A phenylalanine stands out on a helical face of our target, a YCII-related domain-containing protein from Candidatus Roizmanbacteria. Around it lie tyrosines, histidines, lysines and a proline, and against them rests a helical minibinder of 74 residues. Every structure and outcome we discuss comes from computation, and none has been measured.

The target: MKYFVITYIHADIVGWKKYLPTHVFYLHKLSENGTLVISGPFISTPHKSAMFILLTDSQEKAIKLIKKDPLMIHGLVSEYTIAEWNPIFGAFELKKNK

The starting binder: SIADPIYILLEIKAYPDYEKIFEKMSIEMQRYVIELLREIAEKAPESKKEDIDLAKELLAEFEKILAEAEAAAQ

Folding the sequences together gives this model.
């Protein structure tokens, strides 16, 4: 299992806000099986944006999961990034799901 | 359309155990979700009456869950 850090940018704030409840339910569903590690908005940024971390077997699987996100499906993610992340230090407890 | 409440409602209700998912949210997140759904229901003049009624029904379900969570936190 590997950690993937994903960032979203939302250019359409009106659409983002309307579909945000469906996104919240999707994230909680991913949290139930341990796939979603953490999620939250960036604060004081030029554009509405957020970061979340997925725990999956591969980047391909992480991309498949973000493509099922209601915000992605409805075209409300104007840009995204994804990078594999190796947490080494800090208070964050390392999680490994098979 | 973006403003169509039926899409929001159908996507939420399509999750098995959506009430349990909502119940597991923090009280702060429960309030935020209810606020967003109310805004959708109030600002959807092109929505059919049946879709508006579904939104109100979903809101009533979530408001009951929030009230129970707030009472338990006291």
């Amino acid at each position: 299992m590997k950690y993937f850090v994903i960032t979203y940018i939302h250019a359409d704030i009106v659409g983002w806000k309307k579909y945000l409840p469906t996104h919240v339910f999707y994230l909680h569903k991913l949290s139930e099986n341990g796939t979603l590690v953490i999620s939250g908005p960036f604060i004081s940024t030029p554009h509405k944006s957020a970061m979340f971390i997925l725990l999956t077997d591969s980047q391909e699987k992480a991309i498949k999961l973000i493509k099922k996100d209601p915000l992605m499906i409805h075209g409300l993610v104007s840009e995204y990034t994804i990078a594999e992340w190796n947490p080494i230090f800090g208070a964050f407890e390392l999680k490994k799901n098979k | 359309s973006i403003a169509d409440p039926i899409y929001i409602l159908l996507e939420i209700k399509a999750y098995p155990d959506y009430e349990k998912i909502f119940e597991k949210m923090s009280i702060e997140m429960q309030r935020y979700v209810i606020e967003l759904l109310r805004e959708i229901a109030e600002k959807a003049p092109e929505s059919k009456k049946e879709d508006i009624d579904l939104a109100k029904e979903l809101l009533a379900e979530f408001e009951k869950i929030l009230a129970e969570a707030e009472a338990a936190a006291q």

Each mutant carries a single change to the binder and is compared with the reference, the best design so far.

## Ser1 to alanine

Alanine in place of Ser1 is predicted to weaken binding. The serine only grazes the target's Tyr19, and the mutant cannot be placed with confidence, so the contacts leave this unexplained.

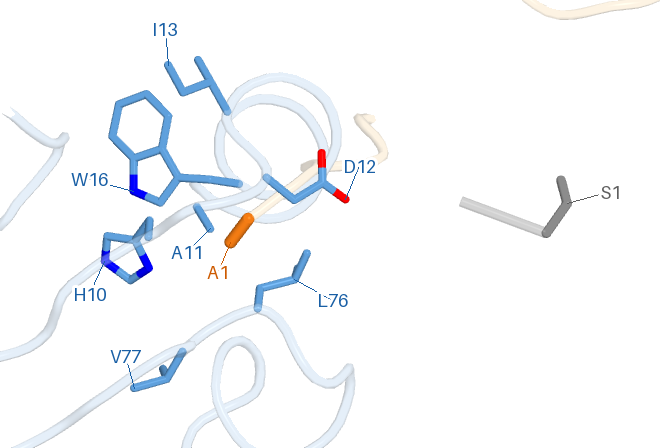
Alanine (new, orange) in place of Ser1 (old, gray), laid onto the earlier design's pose, with target residues in blue, including His10, Ile13 and Trp16. The close-ups each come from a single predicted structure, whose polar contacts are dashed; a bond that most other predictions lack is treated as absent in the text.

## Leu36 to isoleucine

With isoleucine in place of Leu36, predicted affinity rises. In the third helix, leucine lies against the target's Lys17, Leu20 and Pro21, while isoleucine keeps only Pro21. The target's His28 trades the binder's Met25 for Lys24, and the binder's Asp17 comes near the like-charged target Glu32. These shifts offer no clear reason for the gain, but this mutant becomes the reference.

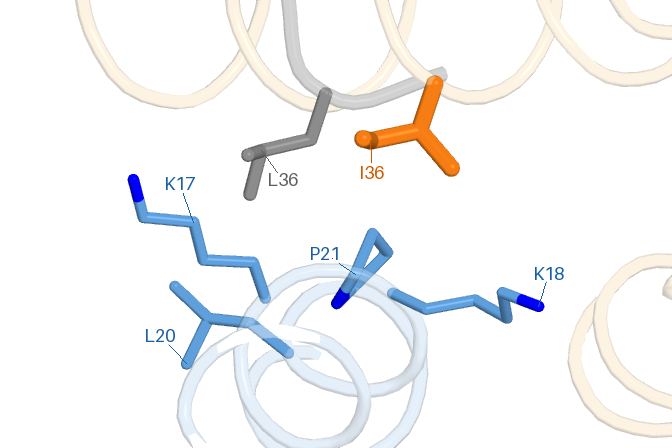
Isoleucine in place of Leu36, with target Lys17, Lys18, Leu20 and Pro21.

## Ile12 to methionine

Methionine in place of Ile12 is far inferior by the score. From the first helix, isoleucine presses on the target's Phe25, whereas the mutant has no reliable pose. That ring may need a compact, firm partner.

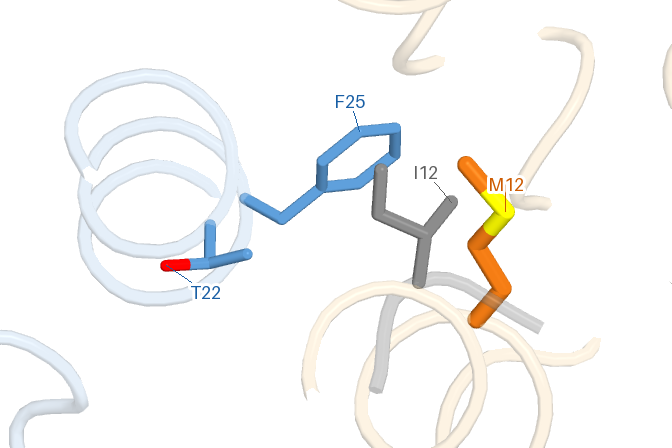
Methionine in place of Ile12, with target Thr22 and Phe25.

## Pro5 to aspartate

Aspartate in place of Pro5 is predicted to strengthen binding. Proline has no lasting contact, but aspartate forms a salt bridge with the target's Lys18, and the binder's Asp4 now packs and hydrogen-bonds with the target's Tyr19. Farther off, the binder's Met29 moves from target Val24 to Leu20, while its Phe22 and Tyr32 lose packing. The new polar contacts probably outweigh those losses, and we carry Asp5 forward.

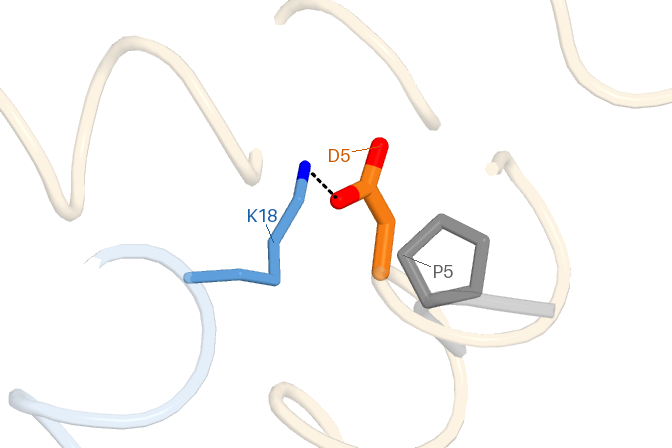
Aspartate in place of Pro5, with target Lys18.

## Ile12 to methionine, with Asp5 present

On this reference, methionine in place of Ile12 is predicted to diminish binding greatly. Like isoleucine, it reaches the target's Phe25. The binder's Asp4 stops packing against target Tyr19, and its Tyr7 gains a hydrogen bond to target His74. Touching the ring is apparently not enough, and shape seems to matter.

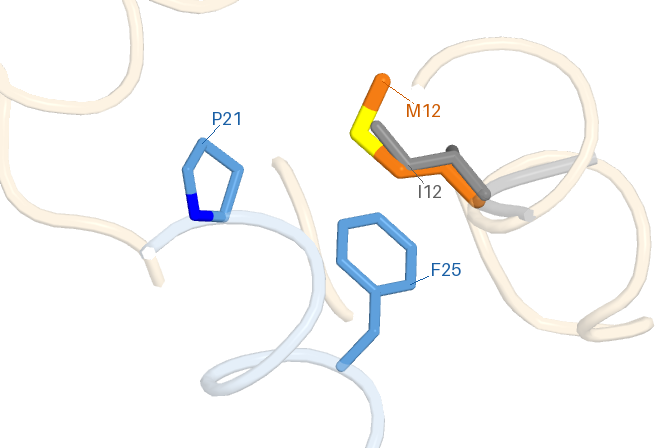
Methionine in place of Ile12, with target Pro21 and Phe25.

## Ile8 to leucine

Predicted affinity falls sharply with leucine in place of Ile8. Isoleucine nestles among the target's Lys18, Tyr19 and Thr22, but with leucine the binder's position is uncertain. Since these side chains are isomers, the fit probably depends on where the branch lies.

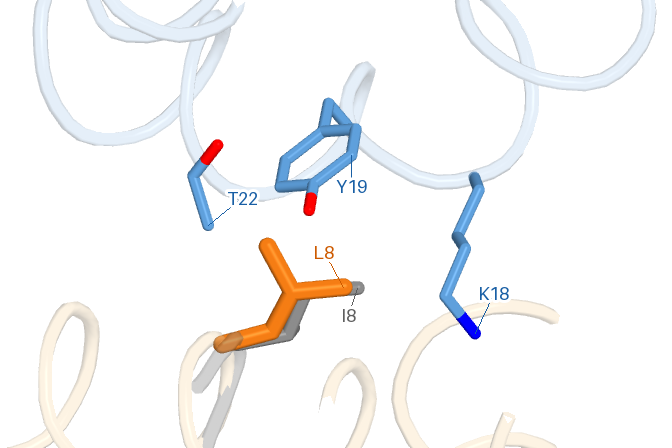
Leucine in place of Ile8, with target Lys18, Tyr19 and Thr22.

## Met25 to phenylalanine

Phenylalanine in place of Met25 is expected to hurt. From the loop after the second helix, both side chains touch the target's Val24 and Phe25. With the partners unchanged, we can only suspect that a rigid ring is too bulky here.

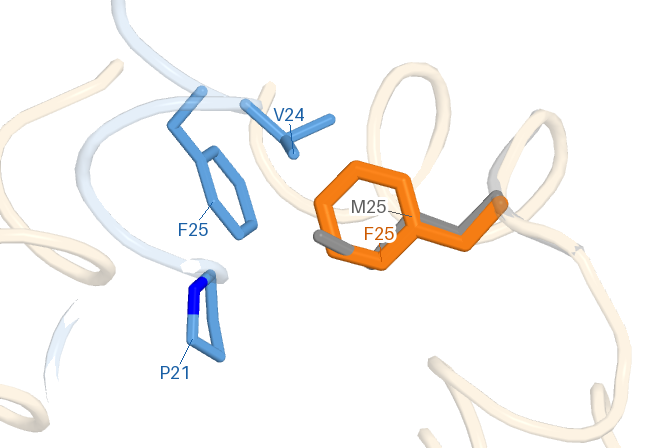
Phenylalanine in place of Met25, with target Pro21, Val24 and Phe25.

## Glu11 to glutamine

Glutamine in place of Glu11 is predicted to weaken binding severely. Both rest on the target's Thr22, and the binder's Tyr7 picks up a hydrogen bond to target His74. Glutamine keeps the size but drops the charge, which suggests that the carboxylate matters. In the starting design, it hydrogen-bonds to that same histidine.

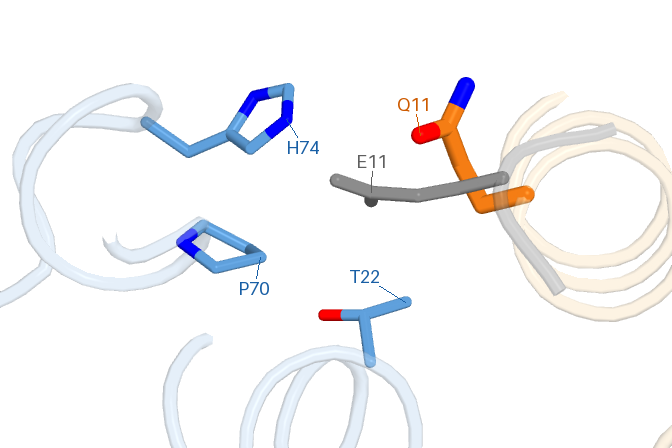
Glutamine in place of Glu11, with target Thr22, Pro70 and His74.

## Glu11 to arginine

By the score, arginine in place of Glu11 is greatly inferior. Where glutamate sits on the target's Thr22, this longer, positive side chain leaves us without a dependable pose. As with glutamine, losing the negative charge is a plausible cause.

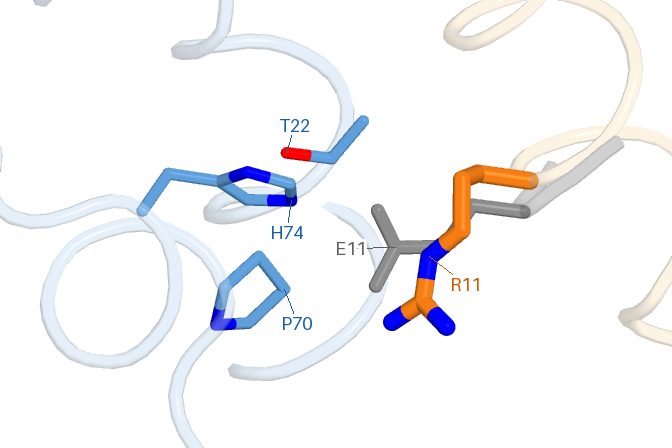
Arginine in place of Glu11, with target Thr22, Pro70 and His74.

## Ile8 to threonine

Threonine in place of Ile8 is expected to hurt badly. Isoleucine's fit against the target's Lys18, Tyr19 and Thr22 gives way to an uncertain pose. Threonine branches at the same carbon but is smaller and polar. Taken with leucine, this suggests a need for both isoleucine's shape and its nonpolar bulk.

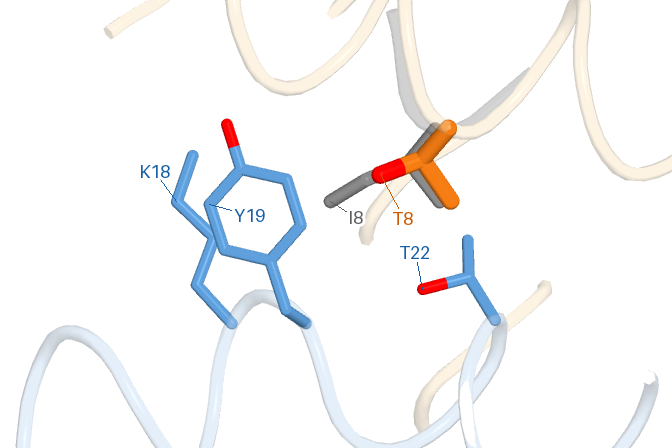
Threonine in place of Ile8, with target Lys18, Tyr19 and Thr22.

## Tyr7 to isoleucine

Isoleucine in place of Tyr7 is predicted to boost binding substantially. Tyrosine touches the target's Tyr19 and His74, and isoleucine keeps only Tyr19. Perhaps a smaller side chain fits that ring better, or leaves His74 more open to the binder's Glu11. This is our new reference.

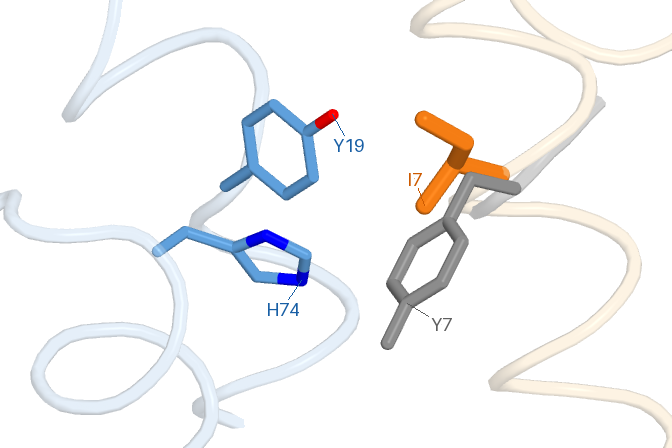
Isoleucine in place of Tyr7, with target Tyr19 and His74.

## Glu61 to arginine

With arginine in place of Glu61, predicted affinity holds about steady. Neither residue makes a persistent target contact from the fourth helix, which may be why reversing the charge matters so little. We keep glutamate.

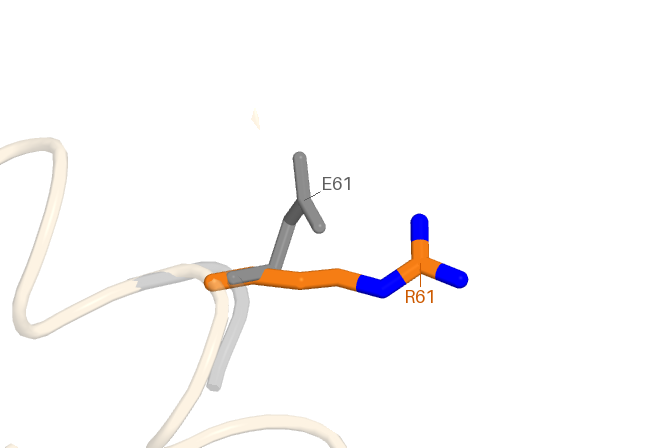
Arginine in place of Glu61, with no target residue near enough to draw.

## Ala3 to glutamate

Glutamate in place of Ala3 is roughly equal by the score. Although the position is in the first helix, neither side chain engages the target consistently, so the added charge seems to find no partner. Alanine stays.

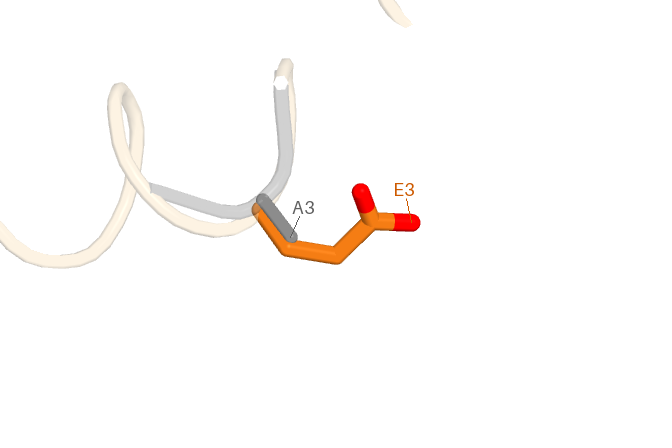
Glutamate in place of Ala3, with no target residue near enough to draw.

## Met25 to leucine

Leucine in place of Met25 is expected to help. It keeps methionine's contact with the target's Phe25 and gives up Val24, while the binder's Lys24 settles against target His28. Recalling phenylalanine at this position, we can infer that a compact aliphatic group suits the space. Leu25 joins the reference.

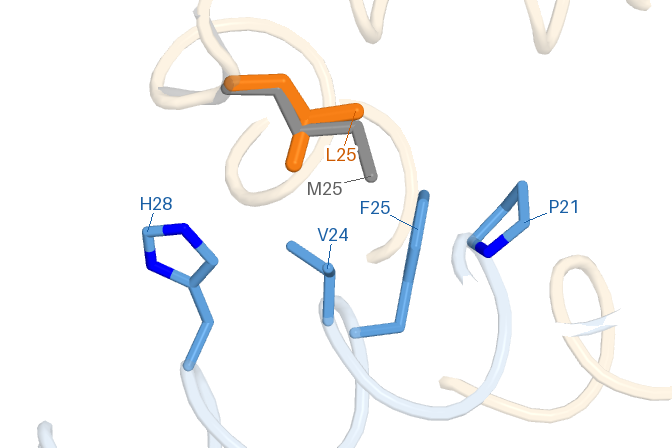
Leucine in place of Met25, with target Pro21, Val24, Phe25 and His28.

## Ile7 to valine

Valine in place of Ile7 leaves predicted binding essentially unchanged. Both lean on the target's Tyr19, so isoleucine's extra carbon appears dispensable. The reference retains isoleucine.

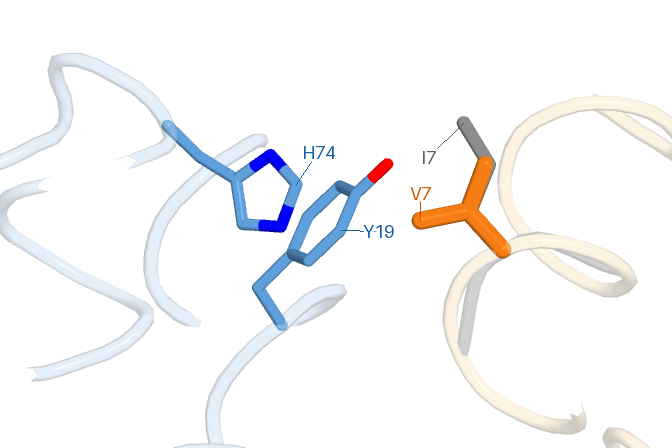
Valine in place of Ile7, with target Tyr19 and His74.

## Phe22 to glutamate

With glutamate in place of Phe22, predicted affinity falls steeply. Either residue merely brushes the target's Phe25. Elsewhere, the binder's Asp17 loses its salt bridge to target Lys29, and its Tyr32 loses a hydrogen bond to the backbone of target Lys17, though its Tyr15 gains contact with target Tyr26. The binder's phenylalanine may brace its own helices and so position these other residues.

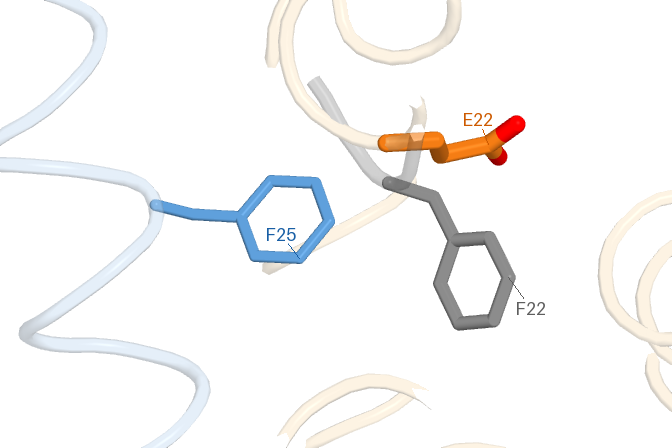
Glutamate in place of Phe22, with target Phe25.

## Ile12 to threonine

Threonine in place of Ile12 is predicted to diminish binding drastically. Isoleucine covers part of the target's Phe25, while the mutant finds no trustworthy pose. A small polar group presumably serves that ring poorly, and, as with methionine, isoleucine's particular fit is lost.

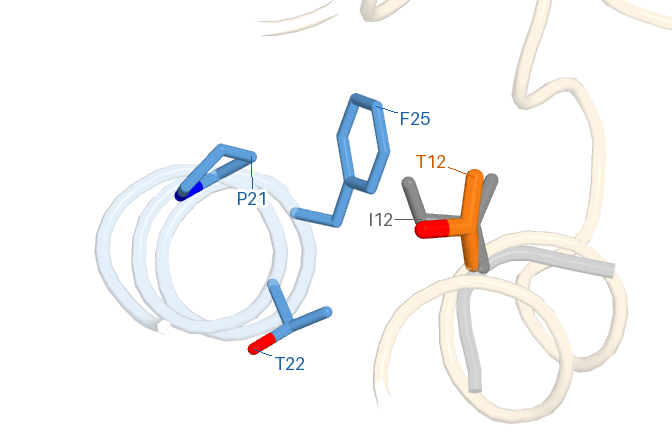
Threonine in place of Ile12, with target Pro21, Thr22 and Phe25.

## What this target wants

The best design combines Asp5, Ile7, Leu25 and Ile36. It is far superior to the start by the score, and its interface is modelled with confidence.

Its sequence: SIADDIIILLEIKAYPDYEKIFEKLSIEMQRYVIEILREIAEKAPESKKEDIDLAKELLAEFEKILAEAEAAAQ

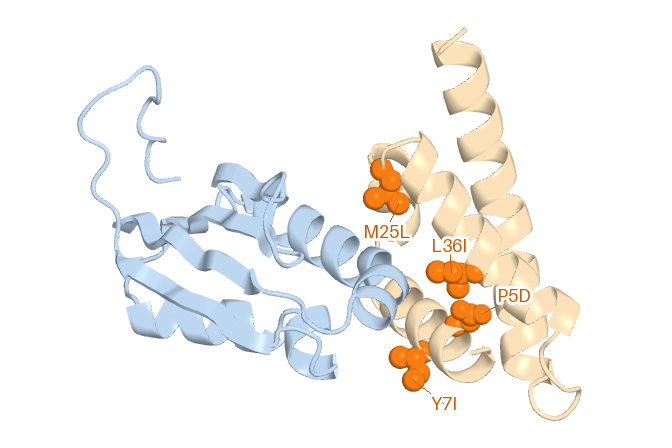
The final complex, with the target pale blue, the binder pale orange and the side chains that differ from the start as orange spheres.

The predictions favor a closely fitted nonpolar center. The target's Phe25 is met by the binder's Ile12, Tyr15, Ile21 and Leu25, with isoleucine preferred at 12 and leucine at 25 among the residues tried. The binder's Ile8 fits against target Lys18, Tyr19 and Thr22, and a small branched residue at 7, isoleucine or valine, suits Tyr19. The binder's Met29, Tyr32 and Val33 cover target Pro21. Isoleucine is favored over leucine at 36, although it lies outside the final interface.

Around this center, the predictions favor acidic side chains: the binder's Asp5 for target Lys18, and its Glu11 for target His74. Its Asp4 and Asp17 also pair with target Tyr19 and Lys29, though neither was varied.

They argue against replacing the binder's Ile8 or Ile12, even with similar residues, removing the charge at 11, putting aromatic rings at 7 or 25, placing glutamate at 22, or swapping Ser1 for alanine. Positions 3 and 61 appear to have room for a change in charge.